A binder for this site on an Actinomycetes pyridoxamine 5'-phosphate oxidase family protein faced a mixed surface. Aromatic and aliphatic side chains lay among serines, exposed backbone groups and charges of both signs, so covering the oily patches risked burying polar atoms without a partner. All structures and binding effects described here were computed, not measured.

The target sequence was: MTPRDDLAEMARHVMDSHRYLTLGTTEPDGRPRVSPVYFTHADYRDIYWVSSPTAHHSANIAERPAVALVIFDSTAPVGQGRAVYIDARASVVDDAELPRRCAEAFGRADGKGATAFEPHELRGDADLRLYHARATSHEVHIPGRDPVHGTGVDTRRPVTL

The starting design, a 90-residue minibinder, was: GREELIDELLEIVESDGEDPFFQKAREALEELKKNPKNKKAQKELEKYEKVFFNDSDDNPEYMEFFEMLEELLDILKAEQEEDDEEEEES

Co-folded model of the target and the binder:
């Protein structure tokens, strides 16, 4: 078998098989805040969700765009958990970028795409905005008992997606 | 069932007054009550389902609404699949 990057494939599977991620943002006083969100992505690096700009996580991002994301299966049997950890910068999508970013967020060919918002529903007087996180790194969790990659202890490995 | 879920969701909307997200859901729920096969109304609810989840951190009442809305949408999707299968077999 030719060496594939099986870790990258593991990470892609986690990101493709889950509907929600946990978003970590920073409060004005430096305290962490976590907010689960329904998300989509384009090629694992551009990550999207829709929220009110007045939500706490949206206000945090407006002032402090560095975010952390995790996707994991909380129902996996102990020792079989998989997770992907992502560092990213998040922002509201500018009006000029909305047509392209909406197509990326809602137009997945594999049928996993969300029901589409149109650009006019996410700008101007609208109560909602499209958020975009650009990933700067990905890491995948490897259970210590993983038959291919396990070393006896749980680890995290960087991957390129 | 479906009709009971629609009525319960509408009661929540009425108890929360002027929230614009509830008002958009209300319009779609009323259309589904008139015609449960109204795909435009169903798609509108699907859009807002995710918003109720995403913003439930700040609005705890959104989580109960989301859970009931998710159940309604699952029922509607199952009914659509039955209709599509019957068309293919005939």
């Amino acid at each position: 078998m030719t060496p594939r990057d099986d870790l990258a494939e593991m990470a892609r599977h986690v990101m493709d098989s889950h509907r929600y991620l946990t978003l970590g943002t920073t409060e004005p006083d430096g305290r962490p805040r976590v907010s689960p969100v329904y998300f989509t992505h384009a090629d694992y690096r551009d990550i999207y969700w829709v929220s009110s700009p007045t939500a706490h996580h949206s206000a945090n991002i407006a002032e402090r765009p560095a975010v952390a994301l995790v996707i994991f299966d909380s129902t996996a049997p102990v020792g079989q958990g998989r997770a992907v950890y992502i560092d990213a910068r998040a922002s509201v999508v500018d009006d000029a970028e909305l047509p392209r970013r909406c197509a990326e967020a809602f137009g997945r060919a594999d049928g996993k795409g969300a029901t589409a918002f149109e650009p006019h529903e996410l700008r101007g007087d609208a109560d909602l905005r499209l958020y975009h996180a650009r990933a700067t790194s990905h890491e995948v969790h490897i259970p210590g008992r993983d038959p291919v990659h396990g070393t006896g202890v749980d680890t995290r490995r960087p991957v390129t997606l | 069932g479906r009709e009971e879920l629609i009525d319960e969701l509408l009661e929540i909307v009425e108890s929360d007054g002027e929230d614009p997200f509830f008002q958009k859901a209300r319009e779609a729920l009323e259309e589904l009550k008139k015609n449960p096969k109204n795909k435009k109304a169903q798609k509108e609810l699907e859009k807002y389902e995710k918003v109720f989840f995403n913003d439930s951190d700040d609005n705890p009442e959104y989580m109960e609404f989301f859970e009931m809305l998710e159940e309604l949408l699952d029922i509607l999707k199952a009914e659509q699949e039955e209709d599509d299968e019957e068309e293919e077999e005939s």

The binder's third helix made most of the contacts, with help from Pro20 and Phe21 on the second. Each variant was built from, and compared with, the best design so far.

The first variant combined Phe21Pro, Tyr48Arg and Phe53Pro. Phe21 had touched target Ser52, Asp127 and Leu128; on the third helix, Tyr48 had met target Leu128, and Phe53 had covered target Tyr20, Pro36 and Val37. Given these replacements, the model expected greatly diminished binding. Arg48 formed a salt bridge with target Asp127, but Pro21 only grazed that residue and Pro53 retained just Tyr20. Lost packing and proline's tendency to disrupt helices probably outweighed the new charge pair.

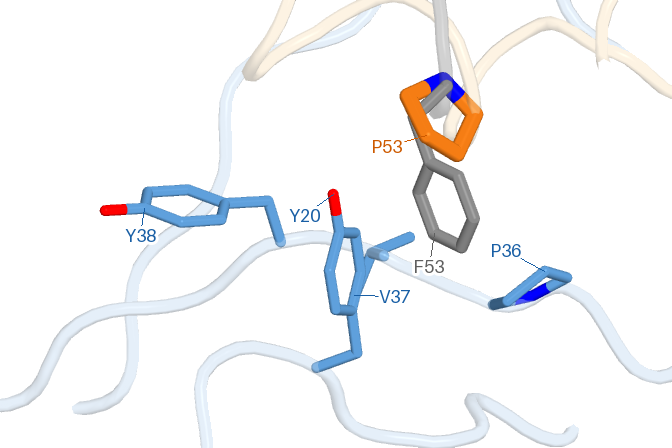
Phe53Pro is shown beside target Tyr20, Pro36, Val37 and Tyr38, with the old side chain gray, the new one orange and target residues blue. These views use one predicted model apiece and draw its polar contacts as dashes; only those that persist from model to model count as bonds in the text.

Lys50Arg and Phe53Leu altered the lysine resting on target Tyr38 and the ring over Tyr20, Pro36 and Val37. In the computational screen, the pair was predicted to weaken binding sharply. The binder could not be placed reliably, leaving no contacts to explain the loss.

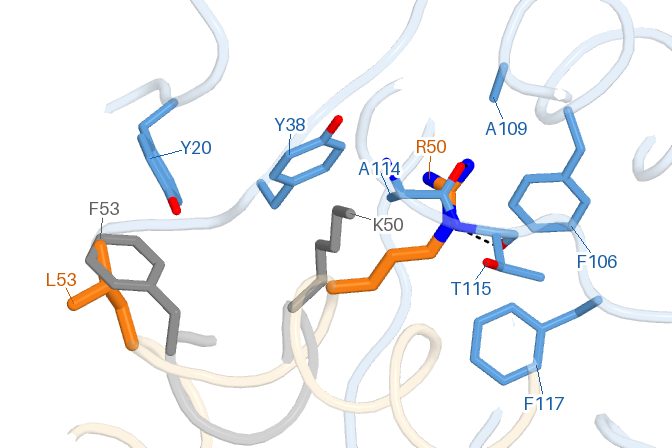
Lys50Arg and Phe53Leu are shown near target Tyr20, Tyr38 and Phe106.

Lys43Arg, at a third-helix position without a steady target partner, was paired with Lys50Arg, beside target Tyr38. For this variant, the modelled interface bound far worse. Its position on the target was uncertain, so neither replacement could be singled out, although both had preserved the charge.

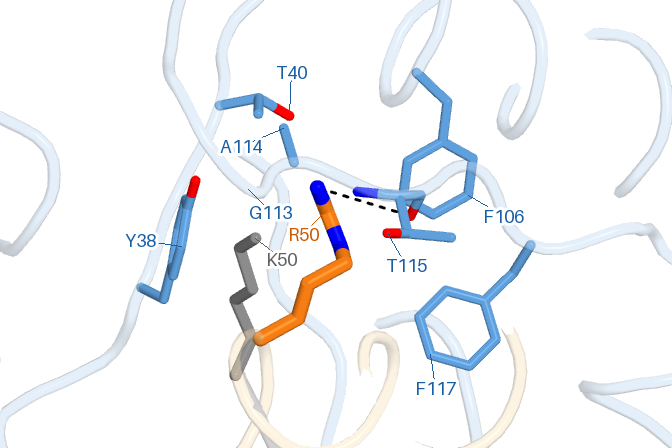
Lys50Arg is shown near target Tyr38, Phe106 and Ala114.

Lys47Leu, Tyr48Ala and Phe53Ile came next. Lys47 had lain against target Thr115 and Phe117 while pairing with Glu121, Tyr48 had touched target Leu128, and Phe53 had covered the Tyr20 patch. The model expected much poorer binding. No dependable arrangement emerged, but losing a salt bridge and two rings together may have removed too much support.

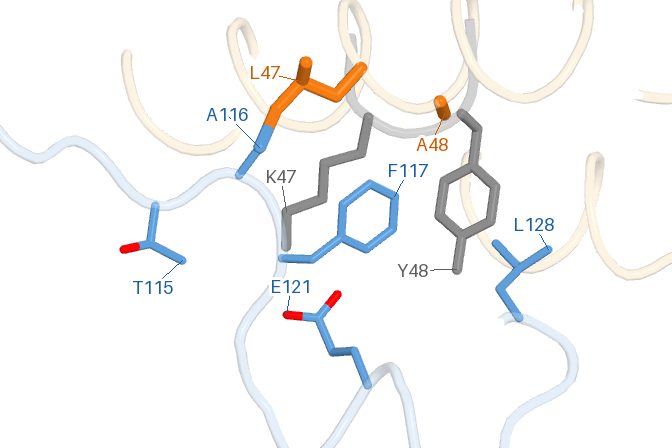
Lys47Leu and Tyr48Ala are shown with target Phe117, Glu121 and Leu128.

Glu46Ser, Asp55Met and Asp58Tyr replaced three acids on the third helix. Glu46 had touched target Thr115, Asp55 had hydrogen-bonded to target Ser51 and the Ser52 backbone, and Asp58 had engaged target Arg33, Ala55 and His56. The screen predicted a large loss of binding. It gave no trustworthy complex; plausibly, the bulkier side chains could not reproduce the aspartates' polar contacts.

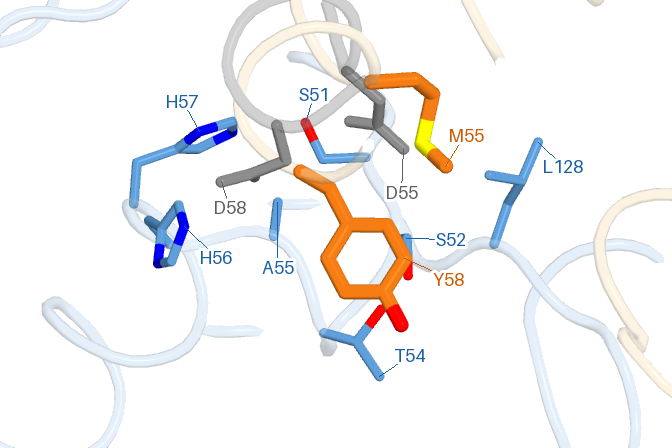
Asp55Met and Asp58Tyr are shown with target Ser51, Ser52 and His56.

Another variant carried Glu46Leu, Phe53Tyr and Phe66Leu. Glu46 had met target Thr115 and Phe53 the Tyr20 patch, while Phe66, on the fourth helix, had just brushed Tyr20. The modelled interface bound worse. Tyr53 kept the old ring's partners, but Leu46 scarcely reached Thr115, Leu66 had no lasting contact, and binder Asp55 lost its hold on target Ser51. These scattered losses may have added up.

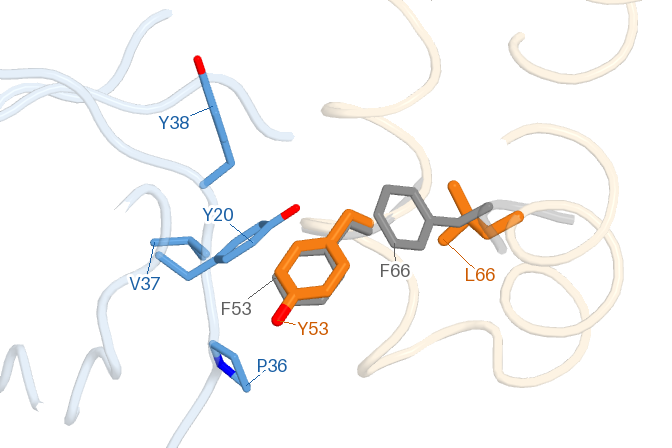
Phe53Tyr and Phe66Leu are shown with target Tyr20, Pro36 and Val37.

Glu46Asp shortened the acid against target Thr115, and Asp55Glu lengthened the one bonded to target Ser51 and Ser52. Given this pair, expected binding fell steeply. Asp46 hydrogen-bonded to Thr115, and Glu55 kept the Ser52 backbone bond but lacked the one to Ser51. Binder Phe21 also left target Ser52 and Asp127. The serines seemed to require the right reach, which keeping the charge did not ensure.

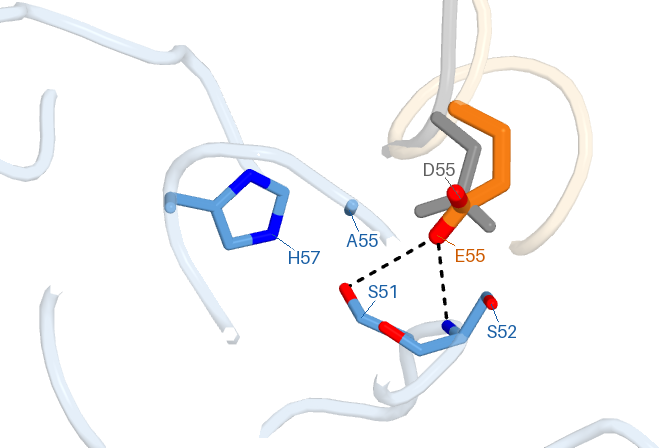
Asp55Glu is shown with target Ser51, Ser52, Ala55 and His57.

Pro20Gly and Asp58Lys changed the proline against target Asp127 and the acid engaging target Arg33 and His56. Together they were predicted to weaken binding greatly. No reliable placement was found. Lysine could have repelled Arg33, and glycine could have loosened the second helix. The starting design remained the best so far.

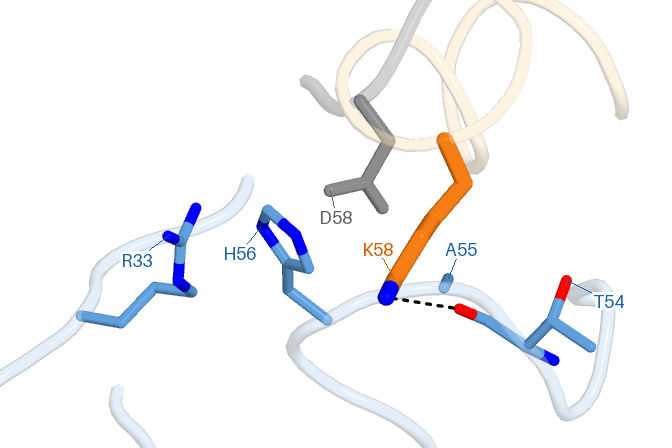
Asp58Lys is shown with target Arg33, Ala55 and His56.

Phe21Ile, Leu32Ala and Lys50Arg followed. Phe21 had touched target Ser52, Asp127 and Leu128, Leu32 on the same helix had no steady target contact, and Lys50 had rested on target Tyr38. For this variant, the modelled interface bound better, and all three replacements were carried forward. Ile21 touched only Leu128, while Arg50 reached target Ala114 as well as Tyr38. That wider contact may have helped, but Lys50Arg had also appeared in two much poorer variants, so it could not take the credit alone.

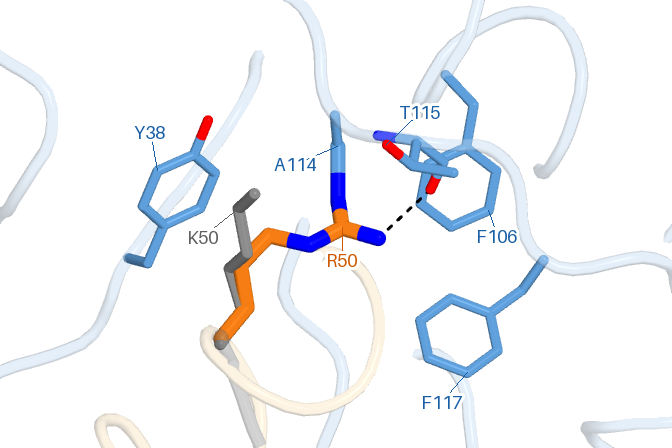
Lys50Arg is shown with target Tyr38, Phe106 and Ala114.

Met63Trp, on the fourth helix, and Ser90Asn, at the binder's tail, changed residues with no regular target partner. The model expected essentially unaltered binding. Neither new side chain engaged the target, which probably explained the result, and neither was kept.

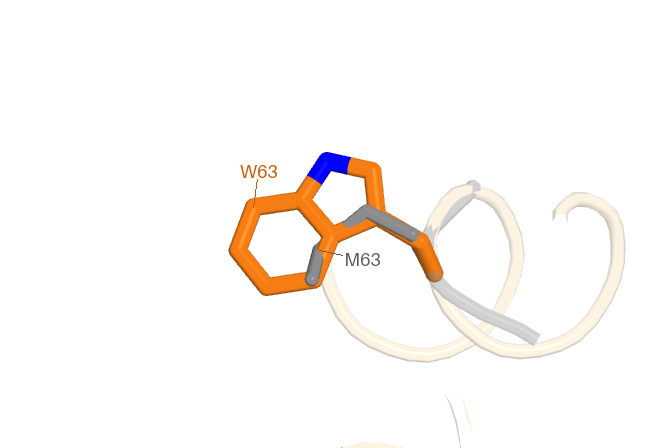
Met63Trp is shown with no target residue close enough to draw.

Ile21Leu, Phe53Val and Asp57Tyr were tried together. Ile21 had touched target Leu128, Phe53 had covered the Tyr20 patch, and third-helix Asp57 had paired with target Arg33 and hydrogen-bonded to Ser35. The screen predicted far weaker binding. The complex was too uncertain to interpret, though removing a charge partner for Arg33 was one possible cause.

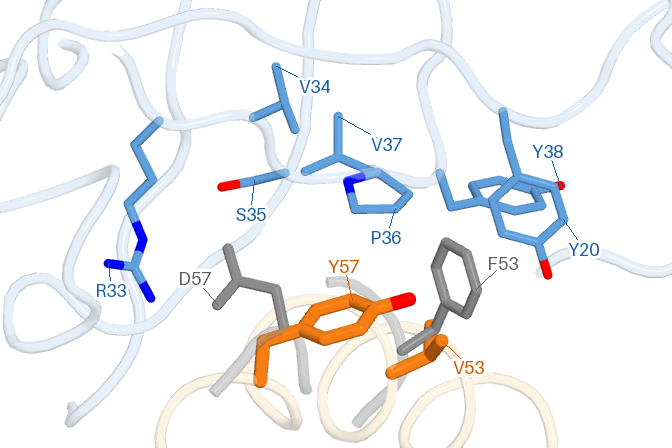
Asp57Tyr and Phe53Val are shown with target Tyr20, Arg33, Ser35 and Pro36.

Pro20His, Arg50Leu and Asp55Ser altered, respectively, contacts with target Asp127, with Tyr38 and Ala114, and with Ser51, Ser52 and Ala55. The computed interface bound much worse. His20 added a hydrogen bond from its backbone to Asp127, but Leu50 lost Ala114, Ser55 held only Ser52, and binder Asp19 approached the like-charged Asp127. As with glutamate at position 55, the missing Ser51 bond was a likely contributor.

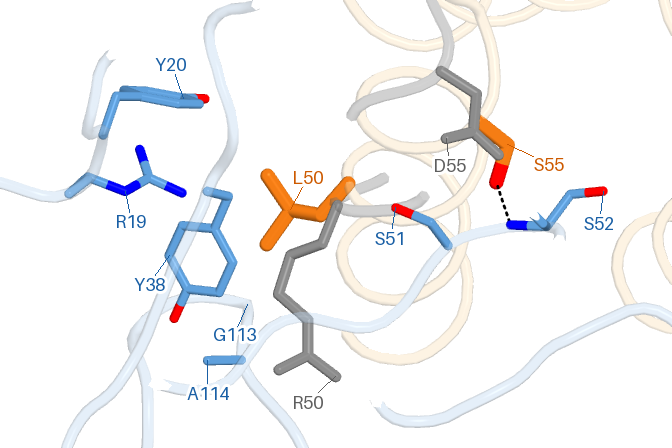
Arg50Leu and Asp55Ser are shown with target Tyr38, Ser51, Ser52 and Ala114.

Glu46Tyr replaced an acid then hydrogen-bonded to target Thr115, and Lys77Asp reversed a fourth-helix charge that had no steady target partner. Given both, the model expected improved binding, and this became the best design so far. Tyr46 lay against target Lys112 and Ala114, while Asp77 formed a salt bridge with Lys112. Binder Lys43 also settled onto this loop, bonding backbone to backbone with Thr115, although binder Asp57 lost its bond to target Ser35. A broader grip on the loop probably explained the pair's gain.

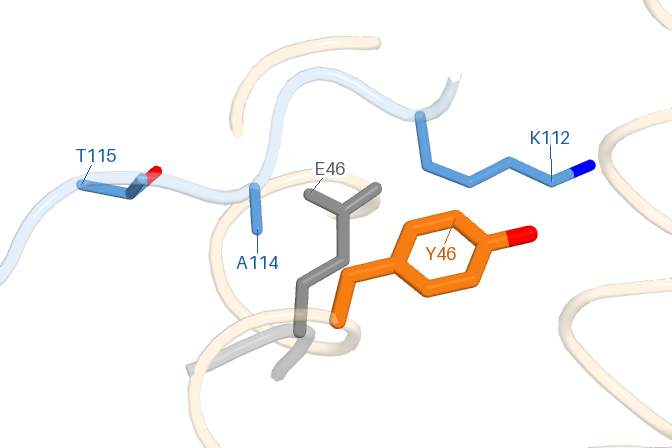
Glu46Tyr is shown with target Lys112, Ala114 and Thr115.

Glu14Asn removed a first-helix charge with no lasting target contact. It was predicted to leave binding about unchanged and was not retained. Asn14 likewise stayed out of the interface, and a salt bridge appearing between binder Asp58 and target Arg33 brought no evident benefit.

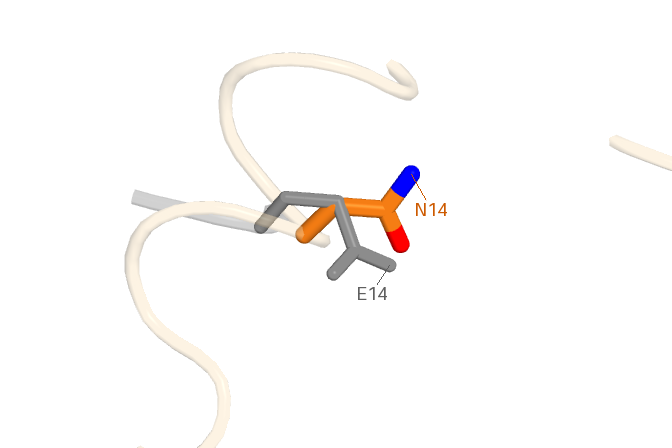
Glu14Asn is shown with no target residue near enough to draw.

Asp58Gly removed a side chain that had rested on target Ala55 and His56 and hydrogen-bonded to the His56 backbone. For this variant, the modelled interface bound worse, so Asp58 stayed. Gly58 only skimmed target Arg33, and binder Lys43 and Tyr46 lost contacts with the Lys112 loop. The aspartate seemed to anchor one end of the helix, helping to position the other.

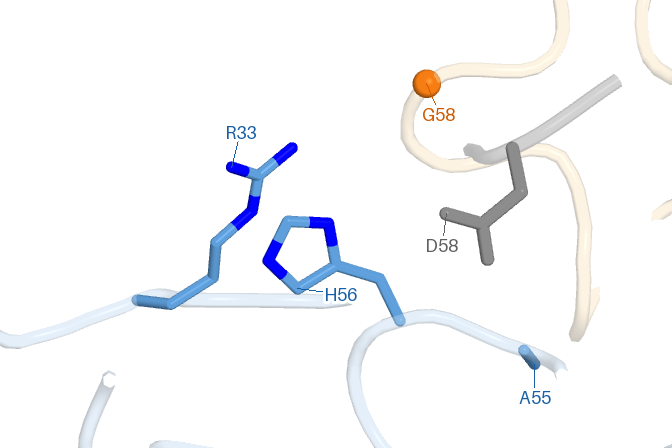
Asp58Gly is shown with target Arg33, Ala55 and His56.

Phe53Leu was then made alone, replacing the ring over target Tyr20, Pro36 and Val37. The model expected improved binding, and the replacement was kept. Leu53 retained Tyr20 and Pro36 and exchanged Val37 for Tyr38. Binder Glu49 gained a salt bridge with target Arg19 and contact with Tyr38, and Asp57 recovered its bond to target Ser35. The smaller side chain may have let the helix seat better. Since it had fared badly alongside Lys50Arg in the starting design, its value apparently depended on the surrounding sequence.

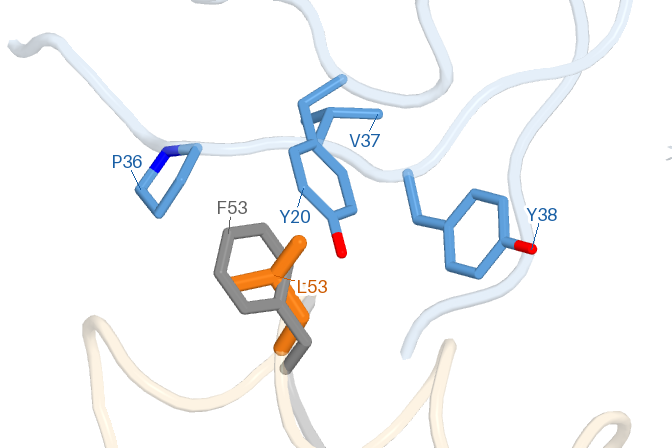
Phe53Leu is shown with target Tyr20, Pro36, Val37 and Tyr38.

That variant was the best overall, carrying Phe21Ile, Leu32Ala, Glu46Tyr, Lys50Arg, Phe53Leu and Lys77Asp. It was predicted to bind far better than the start, with a confidently modelled interface.

Its sequence was: GREELIDELLEIVESDGEDPIFQKAREALEEAKKNPKNKKAQKELYKYERVFLNDSDDNPEYMEFFEMLEELLDILDAEQEEDDEEEEES

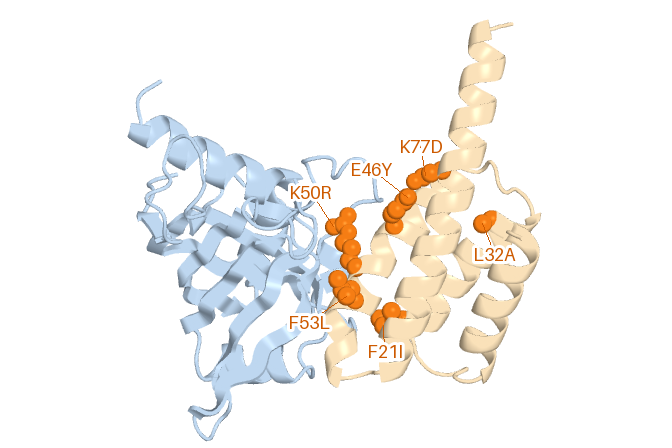
The whole final complex is shown with the target pale blue, the binder pale orange and side chains that differ from the start as orange spheres.

The predictions favored an interface carried by the third helix, with short polar side chains at one end. There, binder Asn54 bonded to the target backbone at Tyr38 and Val50, Asp55 to target Ser51 and Ser52, Asp57 to Arg33 and Ser35, and Asp58 to His56. Every variant that replaced one of these aspartates was predicted to bind worse, although only Asp58 was tested alone.

In the middle, the predictions favored leucine at binder position 53 against target Tyr20, Pro36 and Tyr38, once the other replacements were present. The best design also placed the long Arg50 on target Tyr38 and Phe106, aliphatic Ile21 and Val51 on target Leu128, and Lys47 and Tyr48 where they could both cover target Phe117 and bond to Glu121. Toward the edges, the favored arrangement set aromatic Tyr46 and acidic Asp77 against target Lys112, and acidic Glu49 and Glu70 opposite target Arg19. On the evidence of mostly combined replacements, the things to avoid were new prolines in the contacting helices, stripping Lys47 and Tyr48 of their polar groups, and changing the length or charge of the anchoring aspartates.